Nanobody substitutions at the interface with an ArnR1-like winged helix-turn-helix protein

The starting design is a 118-residue nanobody (VHH) modelled against a mostly helical surface of an ArnR1-like winged helix-turn-helix domain-containing protein. The target sequence may represent only one domain.

Target: MAEYRTHMKIIGDILSTTRDDLQDEDGATVTYLIRKANVSHSRISRILKTLVSQGLLEQVDSQGSNKYKISPTGREFLQAYYKFTSFADNFGLNI

Starting design: QVQLQESGGGLVQAGGSLRLSCAASGYPIIFSAMGWYRQAPGKEREFVAAISISGITNYADSVKGRFTISRDNAKNTVYLQMNSLKPEDTAVYYCAATGFLSEDYRYWGQGTQVTVSS

The predicted pose of the binder on its target:
Amino acid sequence: MAEYRTHMKIIGDILSTTRDDLQDEDGATVTYLIRKANVSHSRISRILKTLVSQGLLEQVDSQGSNKYKISPTGREFLQAYYKFTSFADNFGLNI
Amino acid sequence: QVQLQESGGGLVQAGGSLRLSCAASGYPIIFSAMGWYRQAPGKEREFVAAISISGITNYADSVKGRFTISRDNAKNTVYLQMNSLKPEDTAVYYCAATGFLSEDYRYWGQGTQVTVSS
């Protein structure tokens, strides 16, 4: 029970990881994101597909592994997310 | 409470232009894809244009080349520039937004009337 997160929170964790904590300059692998975001492979696969299709993540380097890095739109999205969730937290509303 | 408010509709002669605006409140539009739909009297509501979170656009065939959808996330507003208007474009135009990172439209405006006279 203590590990449950909202869908919104999971999205924020993935985006912030691709912004802040890159394995290297090329981005983060799926395996790294699974570990840092604590999400199953099947669930993160759907989320990553959505984030790429919406232009929030860029998929880079196809030489043996896919890596993901936050896009300029993803940075804007994440900034709005933190502002929005900070407001909700101040009024006791978990998203 | 999420609200979408359209404006900019009116009466215009064929060949003219109008720019519709849709201002959102209570919800940052960066979380969603945005769209415009229209409904003429006696017809079903039909798709006009959509813009993804990242700005990728999609248009109904009947409006391609004449209409341009755009978004301004800082102003929390989406626009529809309508050029080379035809009498067939006469309708109530509705702004719509998807839910958070959803493909399903959850929020709708009240609509704004566009009337194109010949």
């Amino acid at each position: 029970m203590a590990e449950y997160r909202t869908h919104m929170k999971i999205i924020g964790d993935i985006l912030s990881t691709t912004r802040d904590d890159l394995q290297d300059e090329d981005g983060a692998t799926v395996t790294y994101l699974i570990r840092k975001a604590n999400v199953s492979h099947s669930r993160i696969s759907r989320i990553l597909k959505t984030l790429v299709s919406q232009g929030l993540l860029e998929q880079v380097d196809s030489q043996g592994s896919n890596k993901y890095k936050i896009s300029p739109t993803g940075r804007e999205f994440l900034q709005a997310y933190y502002k929005f969730t900070s407001f909700a937290d101040n009024f006791g509303l978990n998203i | 409470q999420v609200q979408l408010q359209e404006s900019g509709g009116g009466l215009v002669q064929a060949g003219g232009s109008l720019r519709l605006s849709c201002a959102a409140s209570g919800y940052p539009i960066i979380f969603s894809a945005m769209g415009w739909y229209r409904q003429a009297p006696g017809k079903e509501r039909e798709f006009v244009a959509a813009i993804s979170i990242s700005g990728i656009t999609n248009y109904a065939d009947s409006v391609k080349g004449r209409f341009t959808i755009s978004r301004d996330n800082a102003k929390n507003t989406v626009y529809l520039q309508m050029n080379s208007l035809k009498p067939e474009d006469t309708a109530v135009y509705y702004c719509a937004a998807t839910g958070f990172l959803s493909e399903d439209y959850r929020y709708w405006g009240q609509g704004t009337q566009v009337t194109v006279s010949s």

Residues are numbered sequentially along each chain, not by an antibody scheme. In CDR1, Pro28 rests on target Phe84, Ile30 on Glu76 and Phe77, and Phe31 on Met8, Phe77, Ala80, Tyr81 and Phe84. In CDR2, Ile53 packs against target Gln54 and Phe77, while Ser54 hydrogen-bonds to the Gln54 backbone. In CDR3, Phe100 and Leu101 cover target Ile11 and Phe77, with Phe100 also reaching Met8.

All structures and binding effects here are computed from modelled interfaces, not measured. Each candidate is built on and compared with the baseline, the best design up to that point.

The first candidate combines S52T in CDR2 with F100V in CDR3 and is expected to be a stronger binder. Thr52 packs against target Gln54, which serine only grazed. The smaller Val100 keeps target Met8 but gives up Ile11 and Phe77. Meanwhile, binder Ile53 gains a backbone hydrogen bond to Gln54 and packing on target Leu56, and Leu101 reaches target Thr50. Removing the ring may let the loops settle closer, though the two effects cannot be separated. Both substitutions enter the baseline.

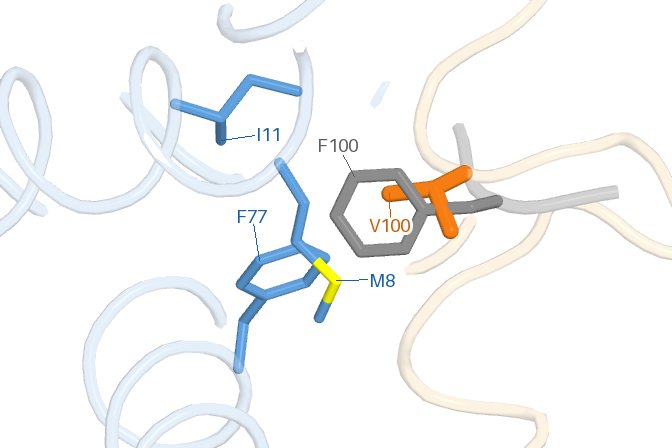
F100V beside target Met8, Ile11 and Phe77, with the old side chain gray, the new one orange and target residues blue. These views use one predicted model apiece and draw its polar contacts as dashes; the discussion ignores those that don't recur across predictions.

S32L in CDR1 with S54A in CDR2 is predicted to boost binding. Position 32 has no persistent target contact as either residue. Ala54 loses the serine side chain's hydrogen bond but keeps the backbone bond to target Gln54 and the packing on Gly55 and Thr73, so the hydroxyl appears dispensable. Binder Tyr27 now meets target Phe84, Val100 moves from Met8 to Ile11 and Leu56, and Ile30 loosens from Glu76 and Phe77. The gain may come from this repacking, and both substitutions are kept.

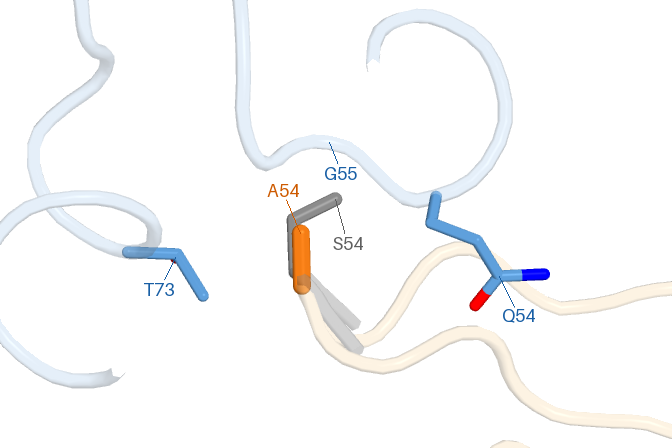
S54A with target Gln54, Gly55 and Thr73.

With I30T in CDR1 and I56P in CDR2, predicted affinity is much lower. Thr30, like isoleucine, only brushes target Phe77 and Ala80, and Pro56 loses a faint contact with target Ser53. These small changes do not explain the drop. A hydroxyl beside a nonpolar patch, or proline's constraint on the backbone, could be responsible. The baseline is unchanged.

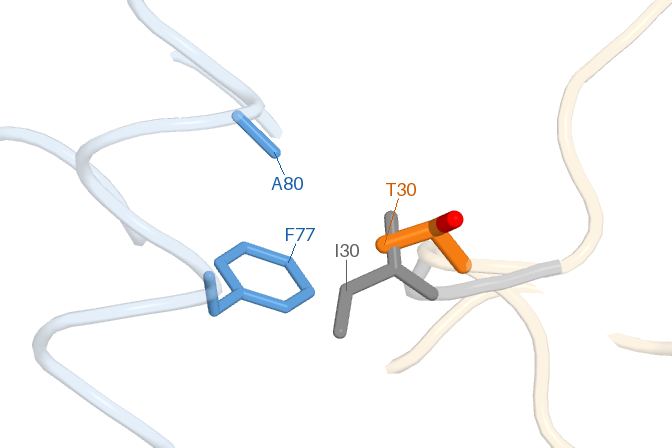
I30T near target Phe77 and Ala80.

Pairing I30V with E103Q in CDR3 is predicted to weaken binding. Val30 stays in marginal contact with target Phe77 and Ala80 but offers less nonpolar surface. Neutral Gln103 cannot maintain the salt bridge that glutamate makes with target Arg46. Either could contribute, and neither is retained.

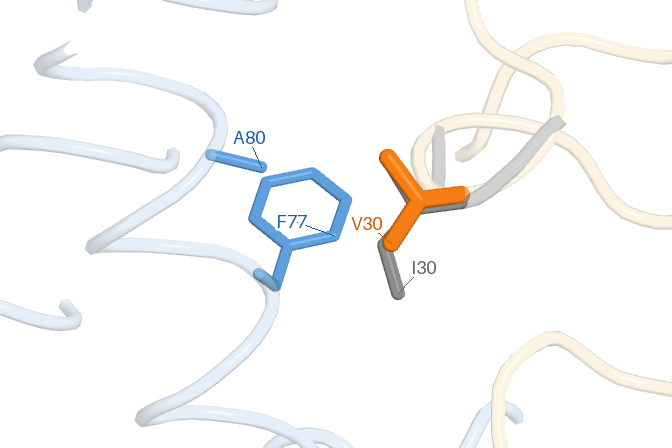
I30V near target Phe77 and Ala80.

A33R in CDR1 with I53L in CDR2 is predicted to strengthen binding. The long Arg33 side chain packs on target Gln54, which alanine scarcely reached. Leu53 preserves the contacts with target Leu56 and Phe77, and adds packing and a backbone-to-backbone hydrogen bond with Gln54. Binder Ile30 settles on target Ala80, while Val100 sheds a contact with Phe77. Closer enclosure of Gln54 plausibly explains the gain, and the pair joins the baseline.

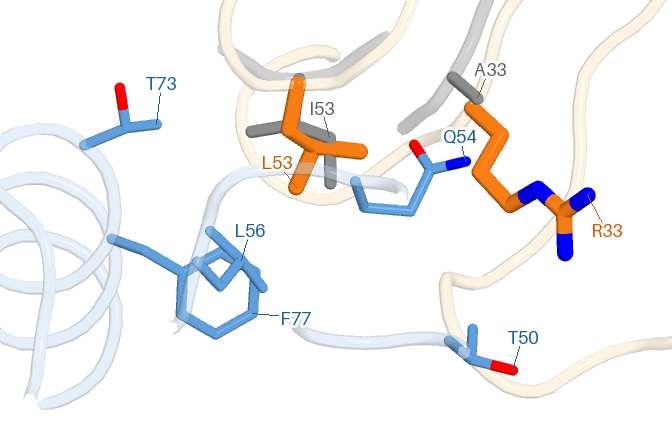
I53L and A33R among target Thr50, Gln54, Leu56, Thr73 and Phe77.

D104E and Y105F, both in CDR3, leave predicted affinity about the same. One lengthens an acidic side chain and the other removes a hydroxyl, but neither position engages the target before or after. Binder Val100 regains target Phe77 without evident benefit, and the baseline stands.

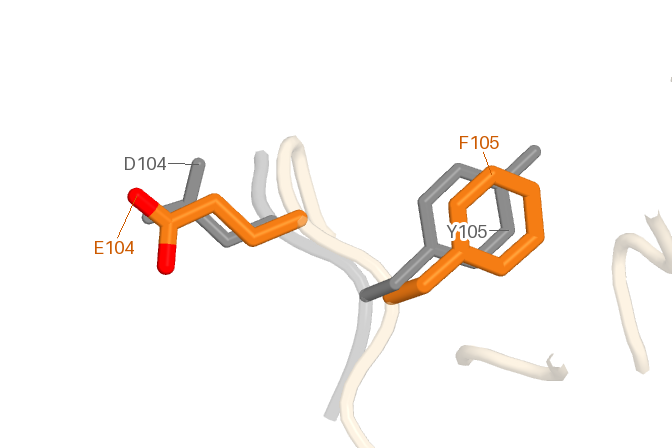
D104E and Y105F, with no target residue close enough to draw.

E103D with Y105F is expected to bind about as well as the baseline. The shorter Asp103 loses the salt bridge to target Arg46, and Phe105 remains off the interface. The bridge therefore seems to add little, perhaps because water competes for the charges. The pair is not adopted.

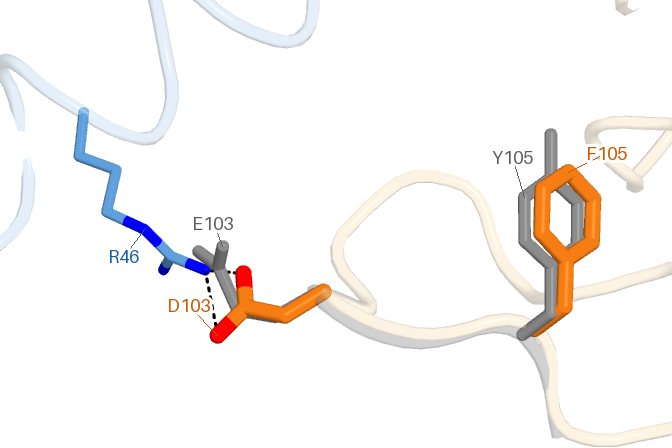
E103D and Y105F, with target Arg46.

Combining E103D with R106D in CDR3 also makes little difference to predicted binding. The bridge to target Arg46 again disappears, and binder Leu53 no longer packs on target Gln54. Position 106 has no stable target contact with either charge, which may explain why the reversal is tolerated. The baseline is retained.

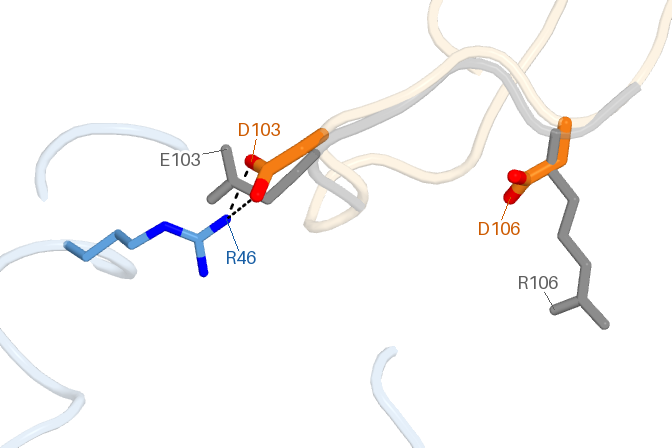
E103D and R106D, with target Arg46.

The candidate carrying P28D in CDR1 and E103D is expected to be a weaker binder. Here Asp103 does keep the salt bridge to target Arg46. Asp28, however, loses proline's packing on target Phe84, and binder Tyr27 and Phe31 also lose that ring. Since E103D is tolerated in other pairings, P28D is the likelier cause: a flexible, charged residue is a poor substitute for a rigid, nonpolar one against an aromatic face. Both are discarded.

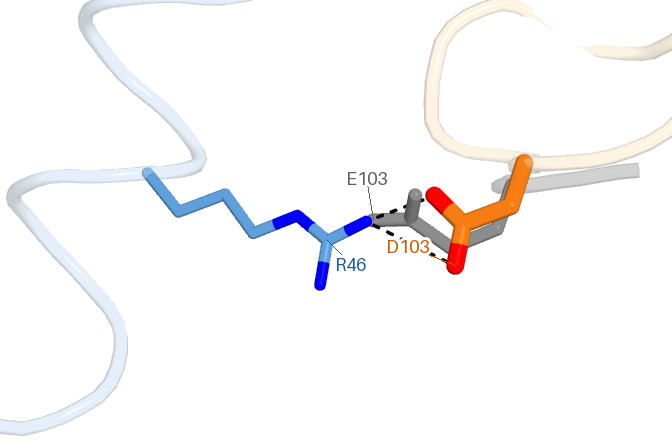
E103D with target Arg46.

I30T together with F31M, both in CDR1, is predicted to diminish binding sharply. Thr30 gives up firm packing on target Ala80. Met31 still meets target Met8, Phe77, Ala80 and Tyr81 but misses Phe84, and binder Glu103 loses its bridge to Arg46. A flexible methionine may fill this aromatic-lined site less well than a flat ring, but I30T has already appeared in a large loss, so the cause is uncertain. Neither is carried forward.

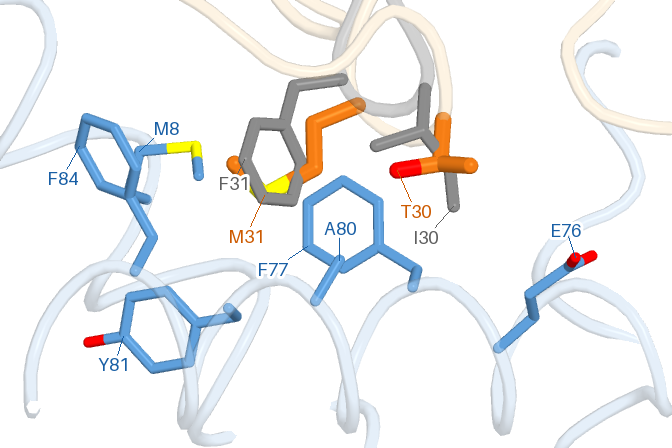
F31M and I30T with target Met8, Glu76, Phe77, Ala80, Tyr81 and Phe84.

For Y105F with R106D, predicted affinity is essentially unchanged. Neither the old nor the new side chains hold a contact with the target, consistent with this end of CDR3 lying outside the interface. The baseline stays.

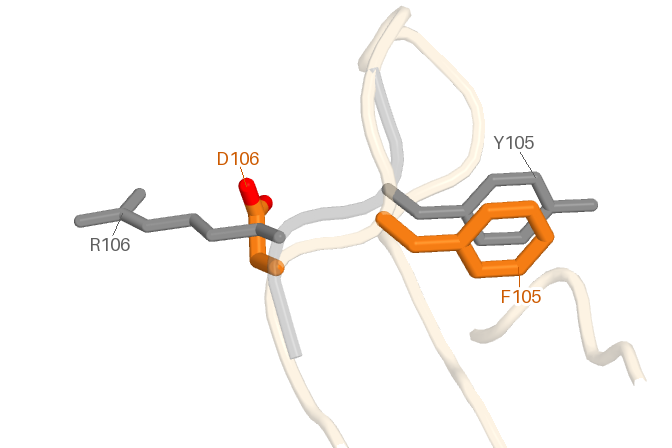
Y105F and R106D, with no target residue within drawing range.

D104E with R106D is likewise predicted to have little effect on binding. The loop becomes more negative, but both positions remain clear of the target and the added charge finds no partner. These substitutions are not kept.

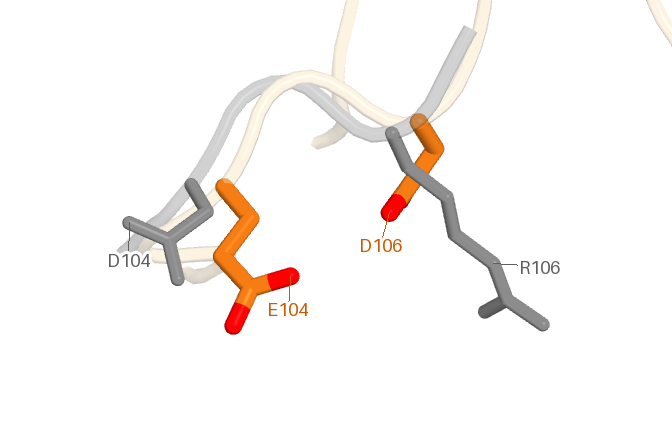
D104E and R106D, with no target residue near enough to show.

The reversion L53I, combined with V100L, is predicted to weaken binding. Ile53 loses target Phe77 and the backbone-to-backbone bond with Gln54. Leu100 keeps target Ile11 but trades Leu56 for Phe77, which binder Ile30 also contacts. The result fits the earlier gains that included leucine at 53 and a smaller residue at 100, although it isolates neither. The baseline keeps Leu53 and Val100.

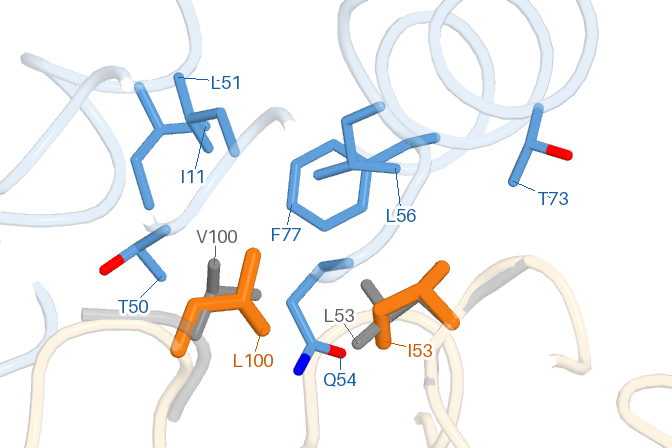
L53I and V100L among target Ile11, Thr50, Leu51, Gln54, Leu56, Thr73 and Phe77.

I30Y with T52V is expected to be a much weaker binder. Tyr30 packs on target Phe77 as well as Ala80 and hydrogen-bonds to the Phe77 backbone. Val52 packs on target Gln54 as threonine did, but lacks a hydroxyl. Binder Val100 shifts from target Leu56 to Gln54, Leu101 gains Leu51, and Leu53 loses its packing on Gln54. The bulky tyrosine may displace the loops, or valine may suit the polar glutamine poorly. The new contacts evidently do not compensate, and the pair is dropped.

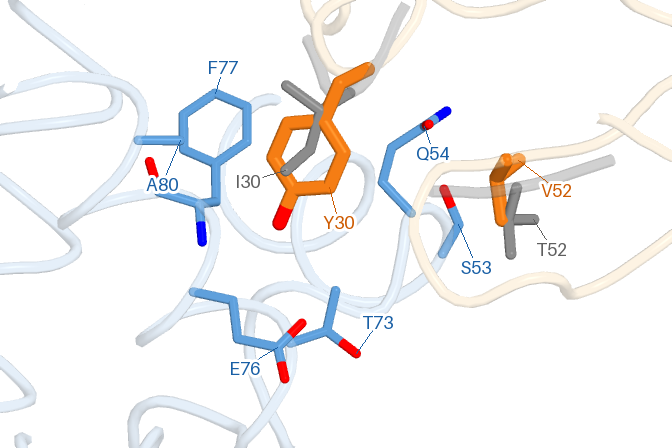
I30Y and T52V with target Ser53, Gln54, Thr73, Glu76, Phe77 and Ala80.

When F31L is paired with the reversion T52S, predicted affinity is lower. Leu31, like methionine, keeps the other partners of phenylalanine but falls short of target Phe84. Ser52 still packs on target Gln54, and binder Val100 picks up Phe77. The missing aromatic contact is the most visible loss, though removing threonine's methyl group may also matter. The baseline is unchanged.

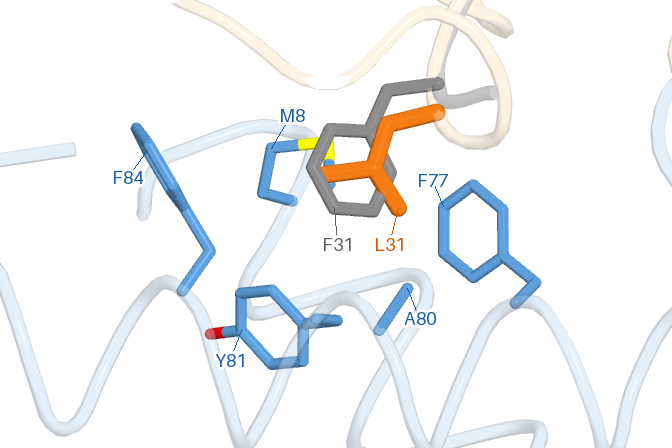
F31L with target Met8, Phe77, Ala80, Tyr81 and Phe84.

A54V with E103I is predicted to diminish binding greatly. Val54 keeps the backbone bond to target Gln54 and the contact with Gly55, but packs on Gln54 in place of Thr73. Ile103 has no charge to pair with target Arg46 and makes no lasting contact. Losing that bridge was tolerated with aspartate, so branching at 54 or a hydrophobic residue at 103 is a more plausible cause. Neither is adopted.

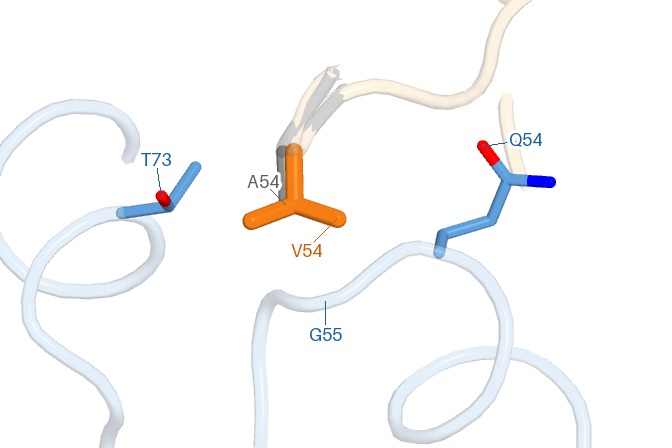
A54V with target Gln54, Gly55 and Thr73.

The best design overall is the fifth candidate, which carries S32L, A33R, S52T, I53L, S54A and F100V. It is expected to be a much stronger binder than the starting design, and its interface is predicted with confidence.

Final design: QVQLQESGGGLVQAGGSLRLSCAASGYPIIFLRMGWYRQAPGKEREFVAAITLAGITNYADSVKGRFTISRDNAKNTVYLQMNSLKPEDTAVYYCAATGVLSEDYRYWGQGTQVTVSS

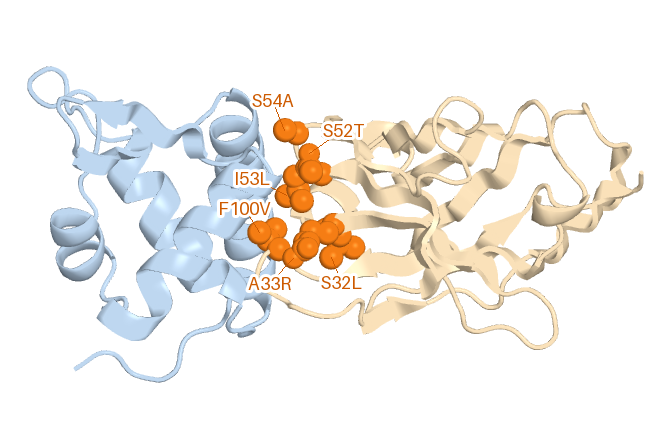
The final complex, with the target pale blue, the binder pale orange and side chains that differ from the start as orange spheres.

The predictions favor a binder that covers two nonpolar patches and encloses target Gln54, although paired substitutions leave individual preferences tentative. The patch around target Phe77, Ala80, Tyr81 and Phe84 suits an aromatic Phe31, flanked by Tyr27, a rigid Pro28 and a medium-sized aliphatic Ile30. At the second patch, a compact Val100 meets target Ile11 and Leu56, while Leu101 lies against His7, Ile11, Ile47 and Thr50. Around Gln54, the favored arrangement has Arg33 and Thr52 packing on it, Leu53 and a small Ala54 hydrogen-bonding through the backbone, and Leu53 extending to target Leu56 and Phe77.

Binder position 103 accepts either acidic residue, even without the bridge to target Arg46, and the changes tried at 104 to 106 offer no predicted gain. The predictions argue against a charge at 28, a smaller, polar or bulky residue at 30, loss of the ring at 31, and beta-branching at 53 or 54. They also advise caution with proline at 56, serine or valine at 52, larger side chains at 100 and uncharged residues at 103.